Shaping a nanobody against a Cyanovirin-N domain protein

The target is a Cyanovirin-N domain-containing protein from Penicillium. The site is a patch of strands and adjoining loops that mixes charged and aromatic side chains.

Target sequence: MPRDKYSSLEHGKMGFHKSSMGIRLKDQHILTAYCKRPSGEAVYSELDLNNFLGTRKGDFAWGNRDFMKQARNIDFKLEGPENEPVLHADLDDGEGHMKQRQVNLGSCIMNEDGNLSFMQCF

Starting nanobody: QVQLQESGGGLVQAGGSLRLSCAVSGSSLPIDLMGWYRQAPGKQREFVASIFDEDNTFYRDSVKGRFTISRDNAKNTVYLQMNSLKPEDTAVYYCNADIRSSGGSASVYSYWGQGTQVTVSS

Predicted complex (target, then binder):
Amino acid sequence: MPRDKYSSLEHGKMGFHKSSMGIRLKDQHILTAYCKRPSGEAVYSELDLNNFLGTRKGDFAWGNRDFMKQARNIDFKLEGPENEPVLHADLDDGEGHMKQRQVNLGSCIMNEDGNLSFMQCF
Amino acid sequence: QVQLQESGGGLVQAGGSLRLSCAVSGSSLPIDLMGWYRQAPGKQREFVASIFDEDNTFYRDSVKGRFTISRDNAKNTVYLQMNSLKPEDTAVYYCNADIRSSGGSASVYSYWGQGTQVTVSS
């Protein structure tokens, strides 16, 4: 297949945050943003992180589900000079220890013509 | 309860200018995106311009350089300055605002005004 999710045309603009604004986390698990379409129009979009983000042995795991079941103290912030969308939580390592973890939501979520979408990045 | 009131439409000769205003009342919740759409007879409604804040303004290509959008958050009002008007700008112009929800299944609701007629004669 000559076309994939990570084509060279899109590589330098990976991550929804580069073309989105008003980025928030609703109800601790729903990512919301205004995402710019190629036409220039900004449109509102929501994406439930529980559908494709989970945990594995005390760390965030893309492609899994229901990360909230193992998470406490969930917090979301735009961080650094590039306003990277970072999700923070204390995650259960399966042995009763809570460890502080984070994941950059821009690593696997894209803006596809104004829609937030999960893109397999692993 | 939420009401969007447009004003400033009218008849103008080609090359002329108009300034549209739209005031949002009936809500104390933050307003995210405000903007303008237009619909000419027999055509689908189309995006014209929108504004999230001073650094995030968006325009359809055919109005760039001629139209300027701005907002006054203290008055919950969005403005569209339309210069160098052309007959093809003739349409009903609709104000749109996305207002945050304090509950429910969506984080914002989109509201529309009744529209104001802009007619550009040649």
């Amino acid at each position: 297949m000559p076309r994939d999710k990570y084509s060279s045309l899109e590589h330098g603009k990976m991550g929804f945050h580069k073309s989105s604004m008003g980025i928030r986390l609703k109800d601790q698990h729903i990512l919301t943003a205004y995402c710019k379409r190629p036409s220039g129009e900004a449109v509102y979009s929501e994406l439930d992180l529980n559908n494709f983000l989970g945990t594995r042995k005390g760390d965030f795991a893309w492609g899994n589900r229901d990360f909230m079941k193992q998470a406490r103290n969930i917090d979301f912030k735009l961080e650094g000079p590039e306003n990277e969308p970072v999700l923070h939580a204390d995650l259960d390592d399966g042995e009763g220890h809570m460890k502080q973890r984070q994941v950059n939501l821009g690593s696997c979520i894209m803006n596809e013509d104004g829609n937030l979408s999960f893109m397999q990045c692993f | 309860q939420v009401q969007l009131q447009e004003s400033g439409g009218g008849l103008v000769q080609a090359g002329g200018s108009l300034r549209l205003s739209c005031a949002v009342s009936g809500s104390s919740l933050p307003i995210d995106l405000m903007g303008w759409y237009r619909q000419a007879p027999g055509k689908q409604r189309e995006f014209v311009a929108s504004i999230f804040d001073e650094d995030n303004t968006f325009y359809r290509d055919s109005v760039k350089g001629r139209f300027t959008i701005s907002r006054d958050n203290a008055k919950n009002t969005v403005y569209l300055q339309m210069n160098s008007l052309k007959p093809e700008d003739t349409a009903v112009y609709y104000c749109n605002a996305d207002i945050r929800s304090s509950g429910g299944s969506a984080s914002v609701y989109s509201y529309w005004g009744q529209g104001t007629q802009v007619t550009v004669s040649s």

Numbering runs sequentially along each chain and follows no antibody scheme. All structures and binding effects here are computed, and none is measured.

At the start, all three of the binder's CDR loops meet target Y34, while framework residues Y37 and F47 reach target E41. Each mutant is built on the current lead and compared with it, and only a predicted improvement is carried forward.

Would V108M tighten or loosen the grip on the target? Neither, the prediction suggests. This CDR3 valine rests against target Y44, and the longer methionine does the same without finding another partner. The starting design remains the current lead.

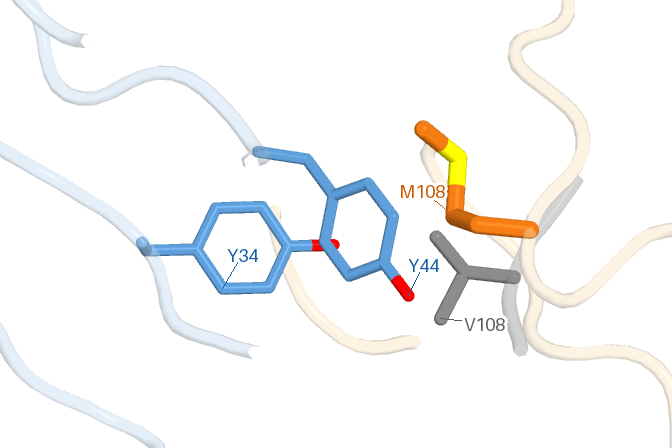
V108M beside target Y34 and Y44, with the old side chain in gray, the new one in orange and target residues in blue. Throughout, dashed lines are the polar contacts of just the one model drawn; the discussion ignores those that don't recur across predictions.

Is D98H tolerated without loss of affinity? Yes, and predicted affinity even improves. In CDR3, histidine gives up the aspartate's hydrogen bond to target Y34 but still lies against that residue, and binder F47 gains contact with target G40. A largely neutral ring may suit the tyrosine better than a carboxylate, which is costly to shield from water. This mutant becomes the current lead.

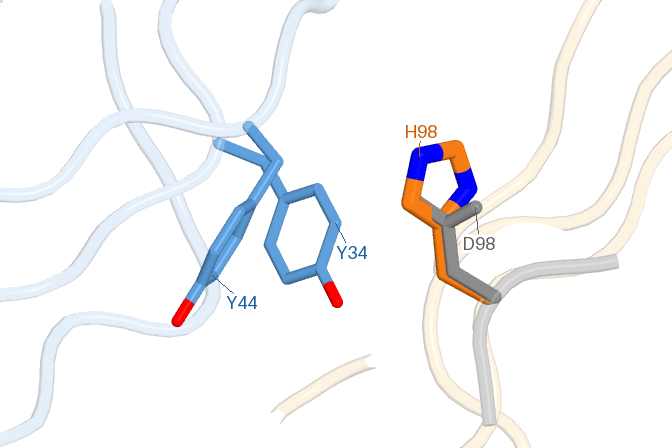
D98H with target Y34 and Y44.

If L33T+R100Y were adopted, would it be worth keeping? No, computed binding declines sharply. In CDR1, leucine touches target Y34 and A42, whereas the smaller, more polar threonine reaches only Y34. In CDR3, tyrosine replaces a like-charge contact with target R24 by a hydrogen bond. That exchange looks benign, so lost hydrophobic packing is the likelier cause, although the pair cannot settle this.

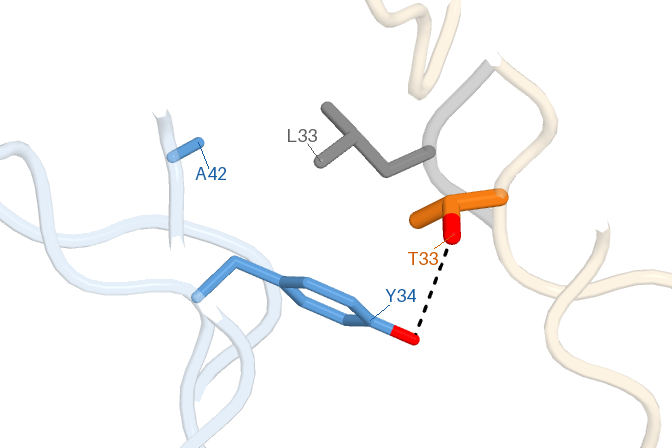
L33T with target Y34 and A42.

Does D32W+R100E make this a weaker binder? Yes, it is predicted to be far weaker. D32 in CDR1 forms a salt bridge with target R24 and a hydrogen bond with target Y34. Tryptophan loses both, though it spreads across target R24, Y34 and Y44. Binder E100 makes its own salt bridge to the arginine and H98 bonds to target Y34, but these apparently cannot replace a well-placed aspartate.

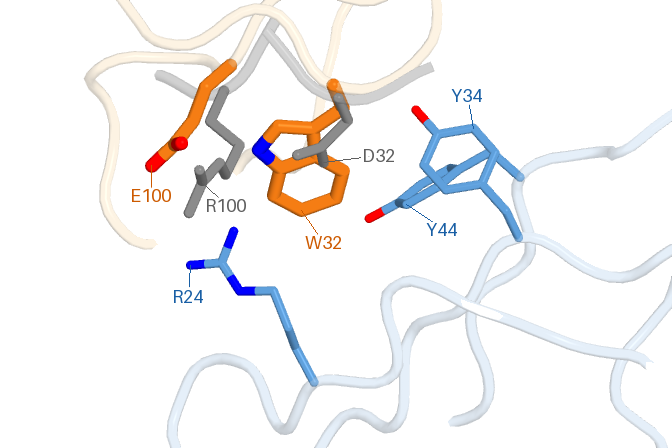
D32W+R100E with target R24, Y34 and Y44.

Would F52Y tighten or loosen the grip? Likely neither, as modelled. The CDR2 ring keeps its place against target M21, G22 and Y34, and the added hydroxyl bonds to target R24. That bond may merely replace those both groups would otherwise make with water.

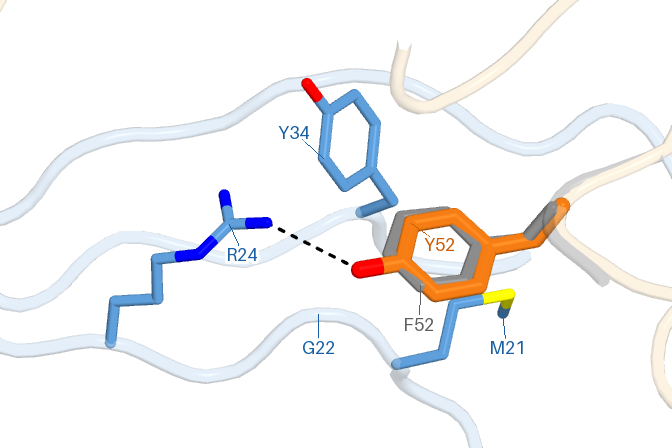
F52Y among target M21, G22, R24 and Y34.

Is Y59W+A106Y tolerated without loss of affinity? Yes, with predicted affinity about unchanged. Either ring at CDR2 position 59 only grazes target S39 and G40. In CDR3, alanine hardly reaches target K26, while tyrosine lies against it, bonds to it through the backbone and also bonds to target T32. Binder S105 gains a hydrogen bond to target D27. The extra contacts bring no clear benefit, and the pair is not kept.

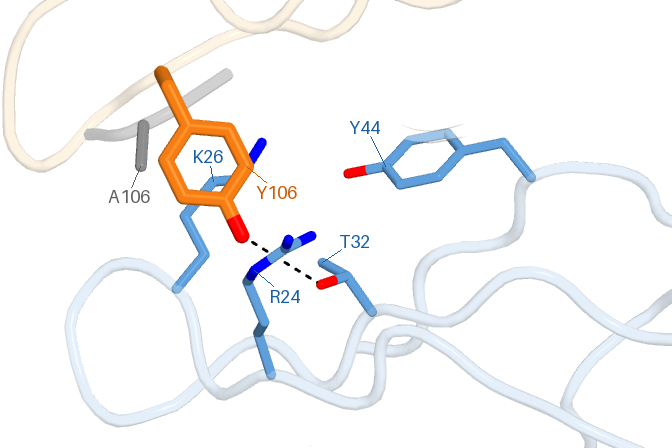
A106Y with target R24, K26, T32 and Y44.

Would N56D be worth keeping for binding purposes? Not especially; computed binding barely changes. The CDR2 asparagine leans on target M21, and aspartate holds no lasting contact with the target. The original contact therefore seems to contribute little.

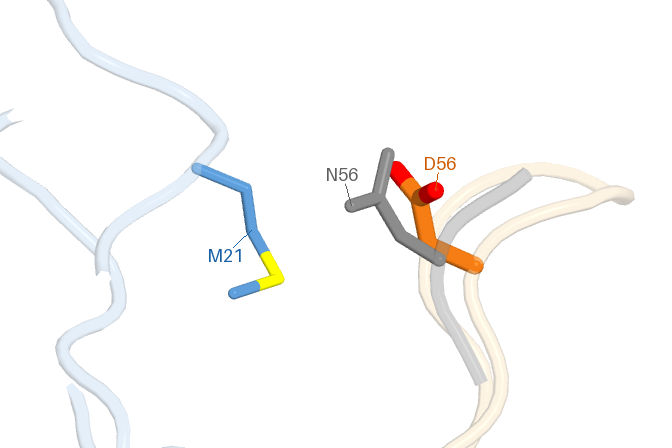
N56D with target M21.

Does V108P weaken the binder? No, the two are predicted to be about equivalent. Proline preserves the contact with target Y44, and neighbouring binder S107 gains hydrogen bonds to target K26 and E46 without evident advantage. Valine, methionine and proline all serve here, suggesting a loose requirement for a nonpolar side chain.

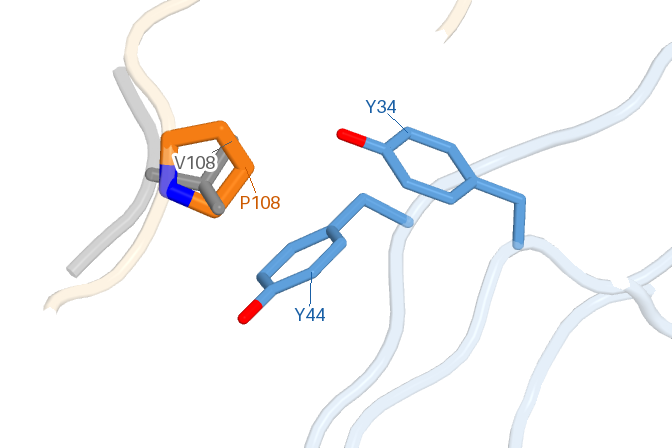
V108P beside target Y34 and Y44.

Would S105G tighten or loosen the hold on the target? It is expected to do neither. This CDR3 serine only brushes target K26 and D27, as does glycine, so in the current lead its hydroxyl seems to have little work to do.

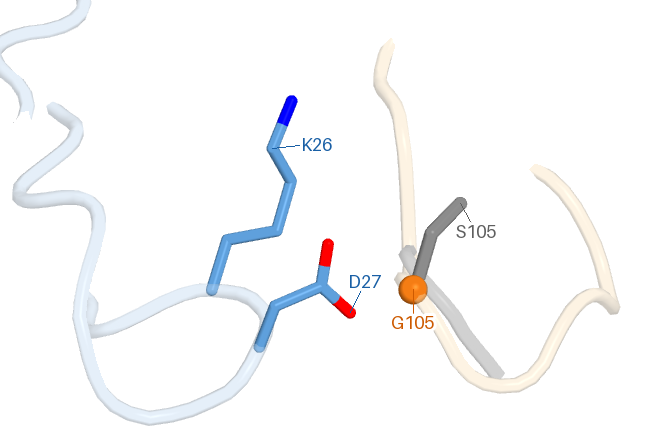
S105G with target K26 and D27.

Is L33G tolerated without loss of affinity? No, much of the predicted affinity is lost. Glycine has no side chain to cover target Y34 and A42. Binder F52 shifts its contact from target G22 to A42, and binder R100 stops packing against target R24. This single substitution shows that the leucine matters, probably as a hydrophobic filler, which also fits the earlier result with threonine.

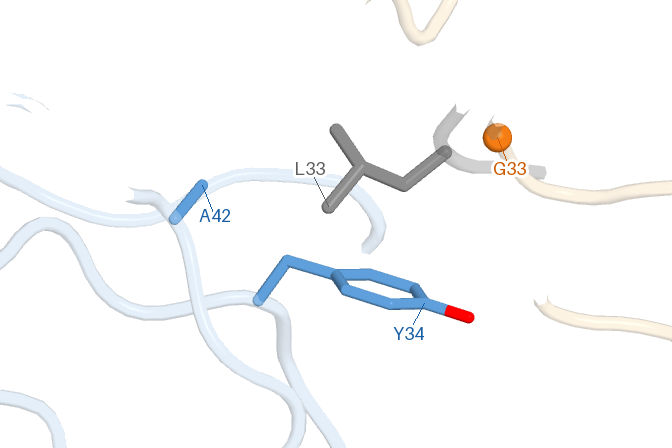
L33G with target Y34 and A42.

If S50E+F52N were adopted, would it be worth keeping? Not especially; modelled binding stays much the same, though the nanobody docks differently. In CDR2, serine scarcely meets target A42, while glutamate contacts target G22 and forms a salt bridge with target R24. Asparagine gives up the phenylalanine's packing against target M21, G22 and Y34 and only skims R24. Gain and loss may cancel, but the changed pose makes this uncertain.

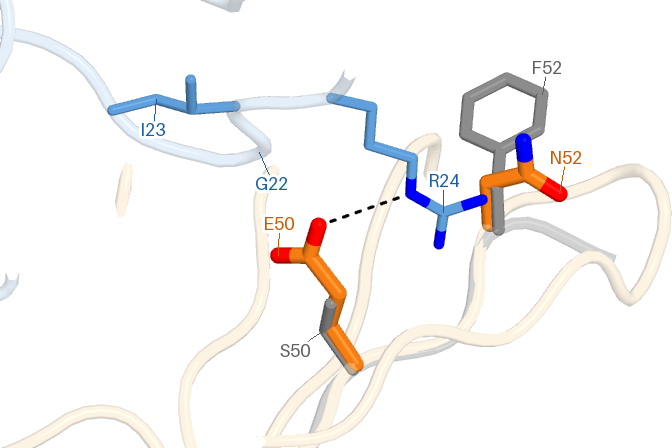
S50E+F52N with target G22, I23 and R24, the old binder laid onto the new pose.

Does S105N make the nanobody a weaker binder? Not weaker, just equivalent in the prediction. Where serine hovers at the edge of target K26 and D27, asparagine settles against target L25 and bonds to its backbone. The contacts do not explain why this brings no gain.

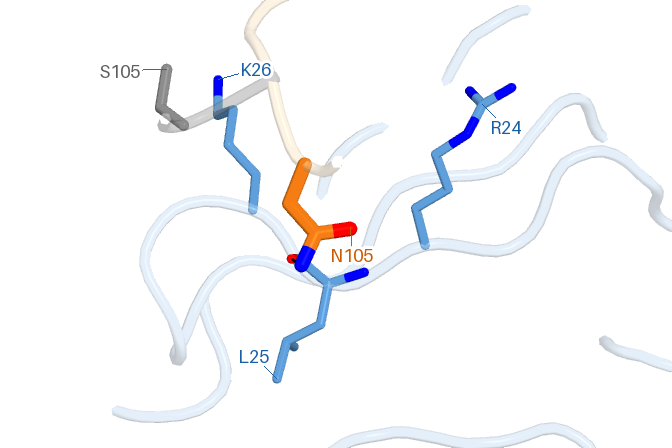
S105N with target R24, L25 and K26, the old binder laid onto the new pose.

Would A106Y+S107N tighten or loosen the grip? Tighten it, according to the prediction. Both original residues barely reach target K26. Y106 now lies across target R24, K26 and T32, with a backbone hydrogen bond to K26 and another bond to T32, while N107 also bonds to target K26. Binder G104 and S105 both gain hydrogen bonds to target D27, the glycine backbone to backbone. Since A106Y gives no gain alongside Y59W, asparagine may help seat the tyrosine, but neither substitution is tested alone. Both join D98H in the current lead.

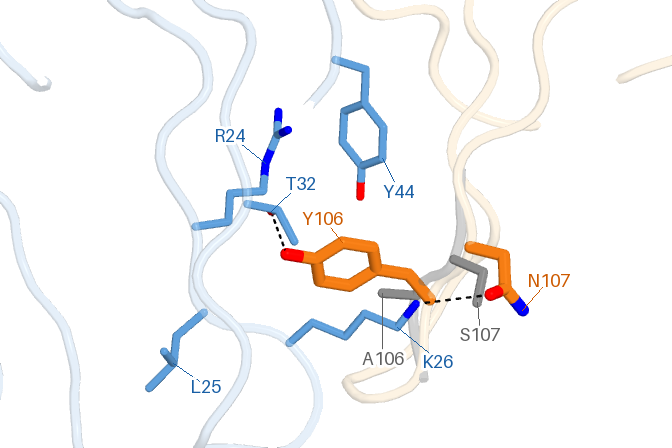
A106Y+S107N with target R24, L25, K26, T32 and Y44.

Is D32F+G104Y tolerated without loss of affinity? No, computed affinity falls steeply. Phenylalanine still touches target Y34 but lacks the aspartate's hydrogen bond to it and the salt bridge to target R24. In CDR3, position 104 loses its backbone bond to target D27, and N107 its bond to target K26. Binder H98 gains a bond to target Y34, but with both loops disturbed, this mutant alone cannot apportion the damage.

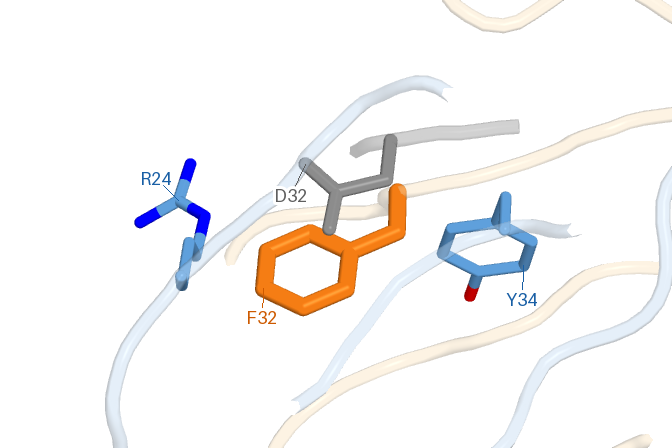
D32F with target R24 and Y34.

Would D32Y be worth keeping for binding purposes? No, predicted binding declines greatly. Tyrosine touches target Y34 and offers target R24 a hydrogen bond in place of the salt bridge, while binder H98 takes over the bond to Y34. Binder R100, G104 and Y106 lose, respectively, packing with target R24, the backbone bond to D27 and packing with T32. All three mutants with a ring at position 32 fare badly, suggesting that aspartate's charge, its small size or both are needed.

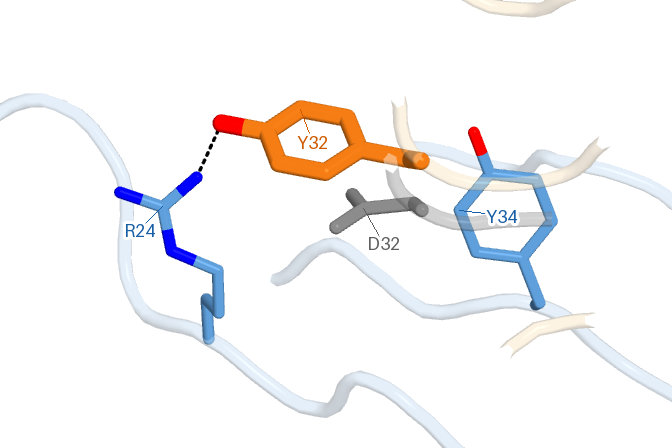
D32Y with target R24 and Y34.

Does S105T make this a weaker binder? Yes, it is predicted to be weaker. Threonine keeps serine's hydrogen bond to target D27 and adds packing there, but binder G104 loses its backbone bond to that residue and Y106 no longer packs against target T32. The branched side chain may nudge a closely fitted loop out of place. Glycine and asparagine are neutral in the earlier lead, where this stretch is scarcely engaged.

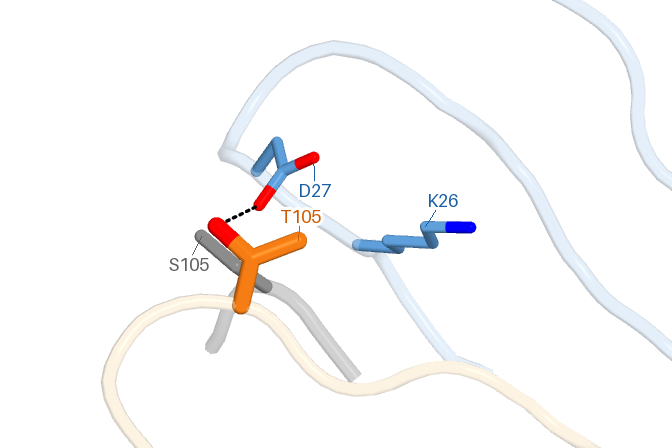
S105T with target K26 and D27.

Would G104Y tighten or loosen the grip? Likely neither, as computed. The bond to target D27 uses backbone atoms and survives the added ring, and binder S105 gains a backbone bond to the same residue. This points to D32F as the main cause of the loss in D32F+G104Y. The current lead keeps its glycine.

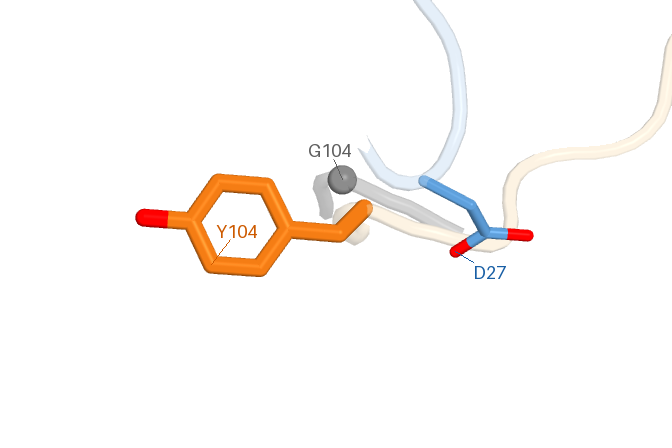
G104Y with target D27.

The best design overall is D98H+A106Y+S107N. It is predicted to bind better than the starting nanobody, and its interface is modelled with confidence.

Final sequence: QVQLQESGGGLVQAGGSLRLSCAVSGSSLPIDLMGWYRQAPGKQREFVASIFDEDNTFYRDSVKGRFTISRDNAKNTVYLQMNSLKPEDTAVYYCNAHIRSSGGSYNVYSYWGQGTQVTVSS

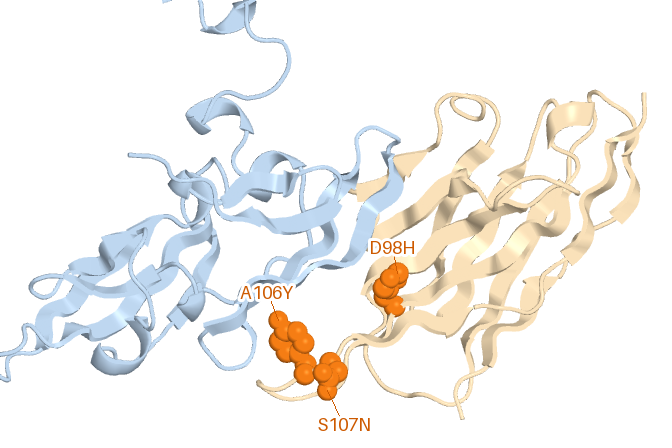
The whole final complex, with the target in pale blue, the binder in pale orange and the side chains of D98H+A106Y+S107N as orange spheres.

The predictions favor a binder anchored by CDR1, with a small acidic side chain at position 32 to pair with target R24 and a leucine-sized hydrophobic one at 33 to cover target Y34 and A42. In CDR3 they prefer histidine to aspartate at 98, beside target Y34. They also favor tyrosine at 106 together with asparagine at 107, which lets the loop engage target K26, D27 and T32.

Binder positions 52, 56, 104 and 108 accept the substitutions tried with little predicted effect, and an added contact often brings no gain. The changes to avoid are a bulky aromatic at 32, a shrunken side chain at 33 and threonine at 105 once the loop is seated against target D27.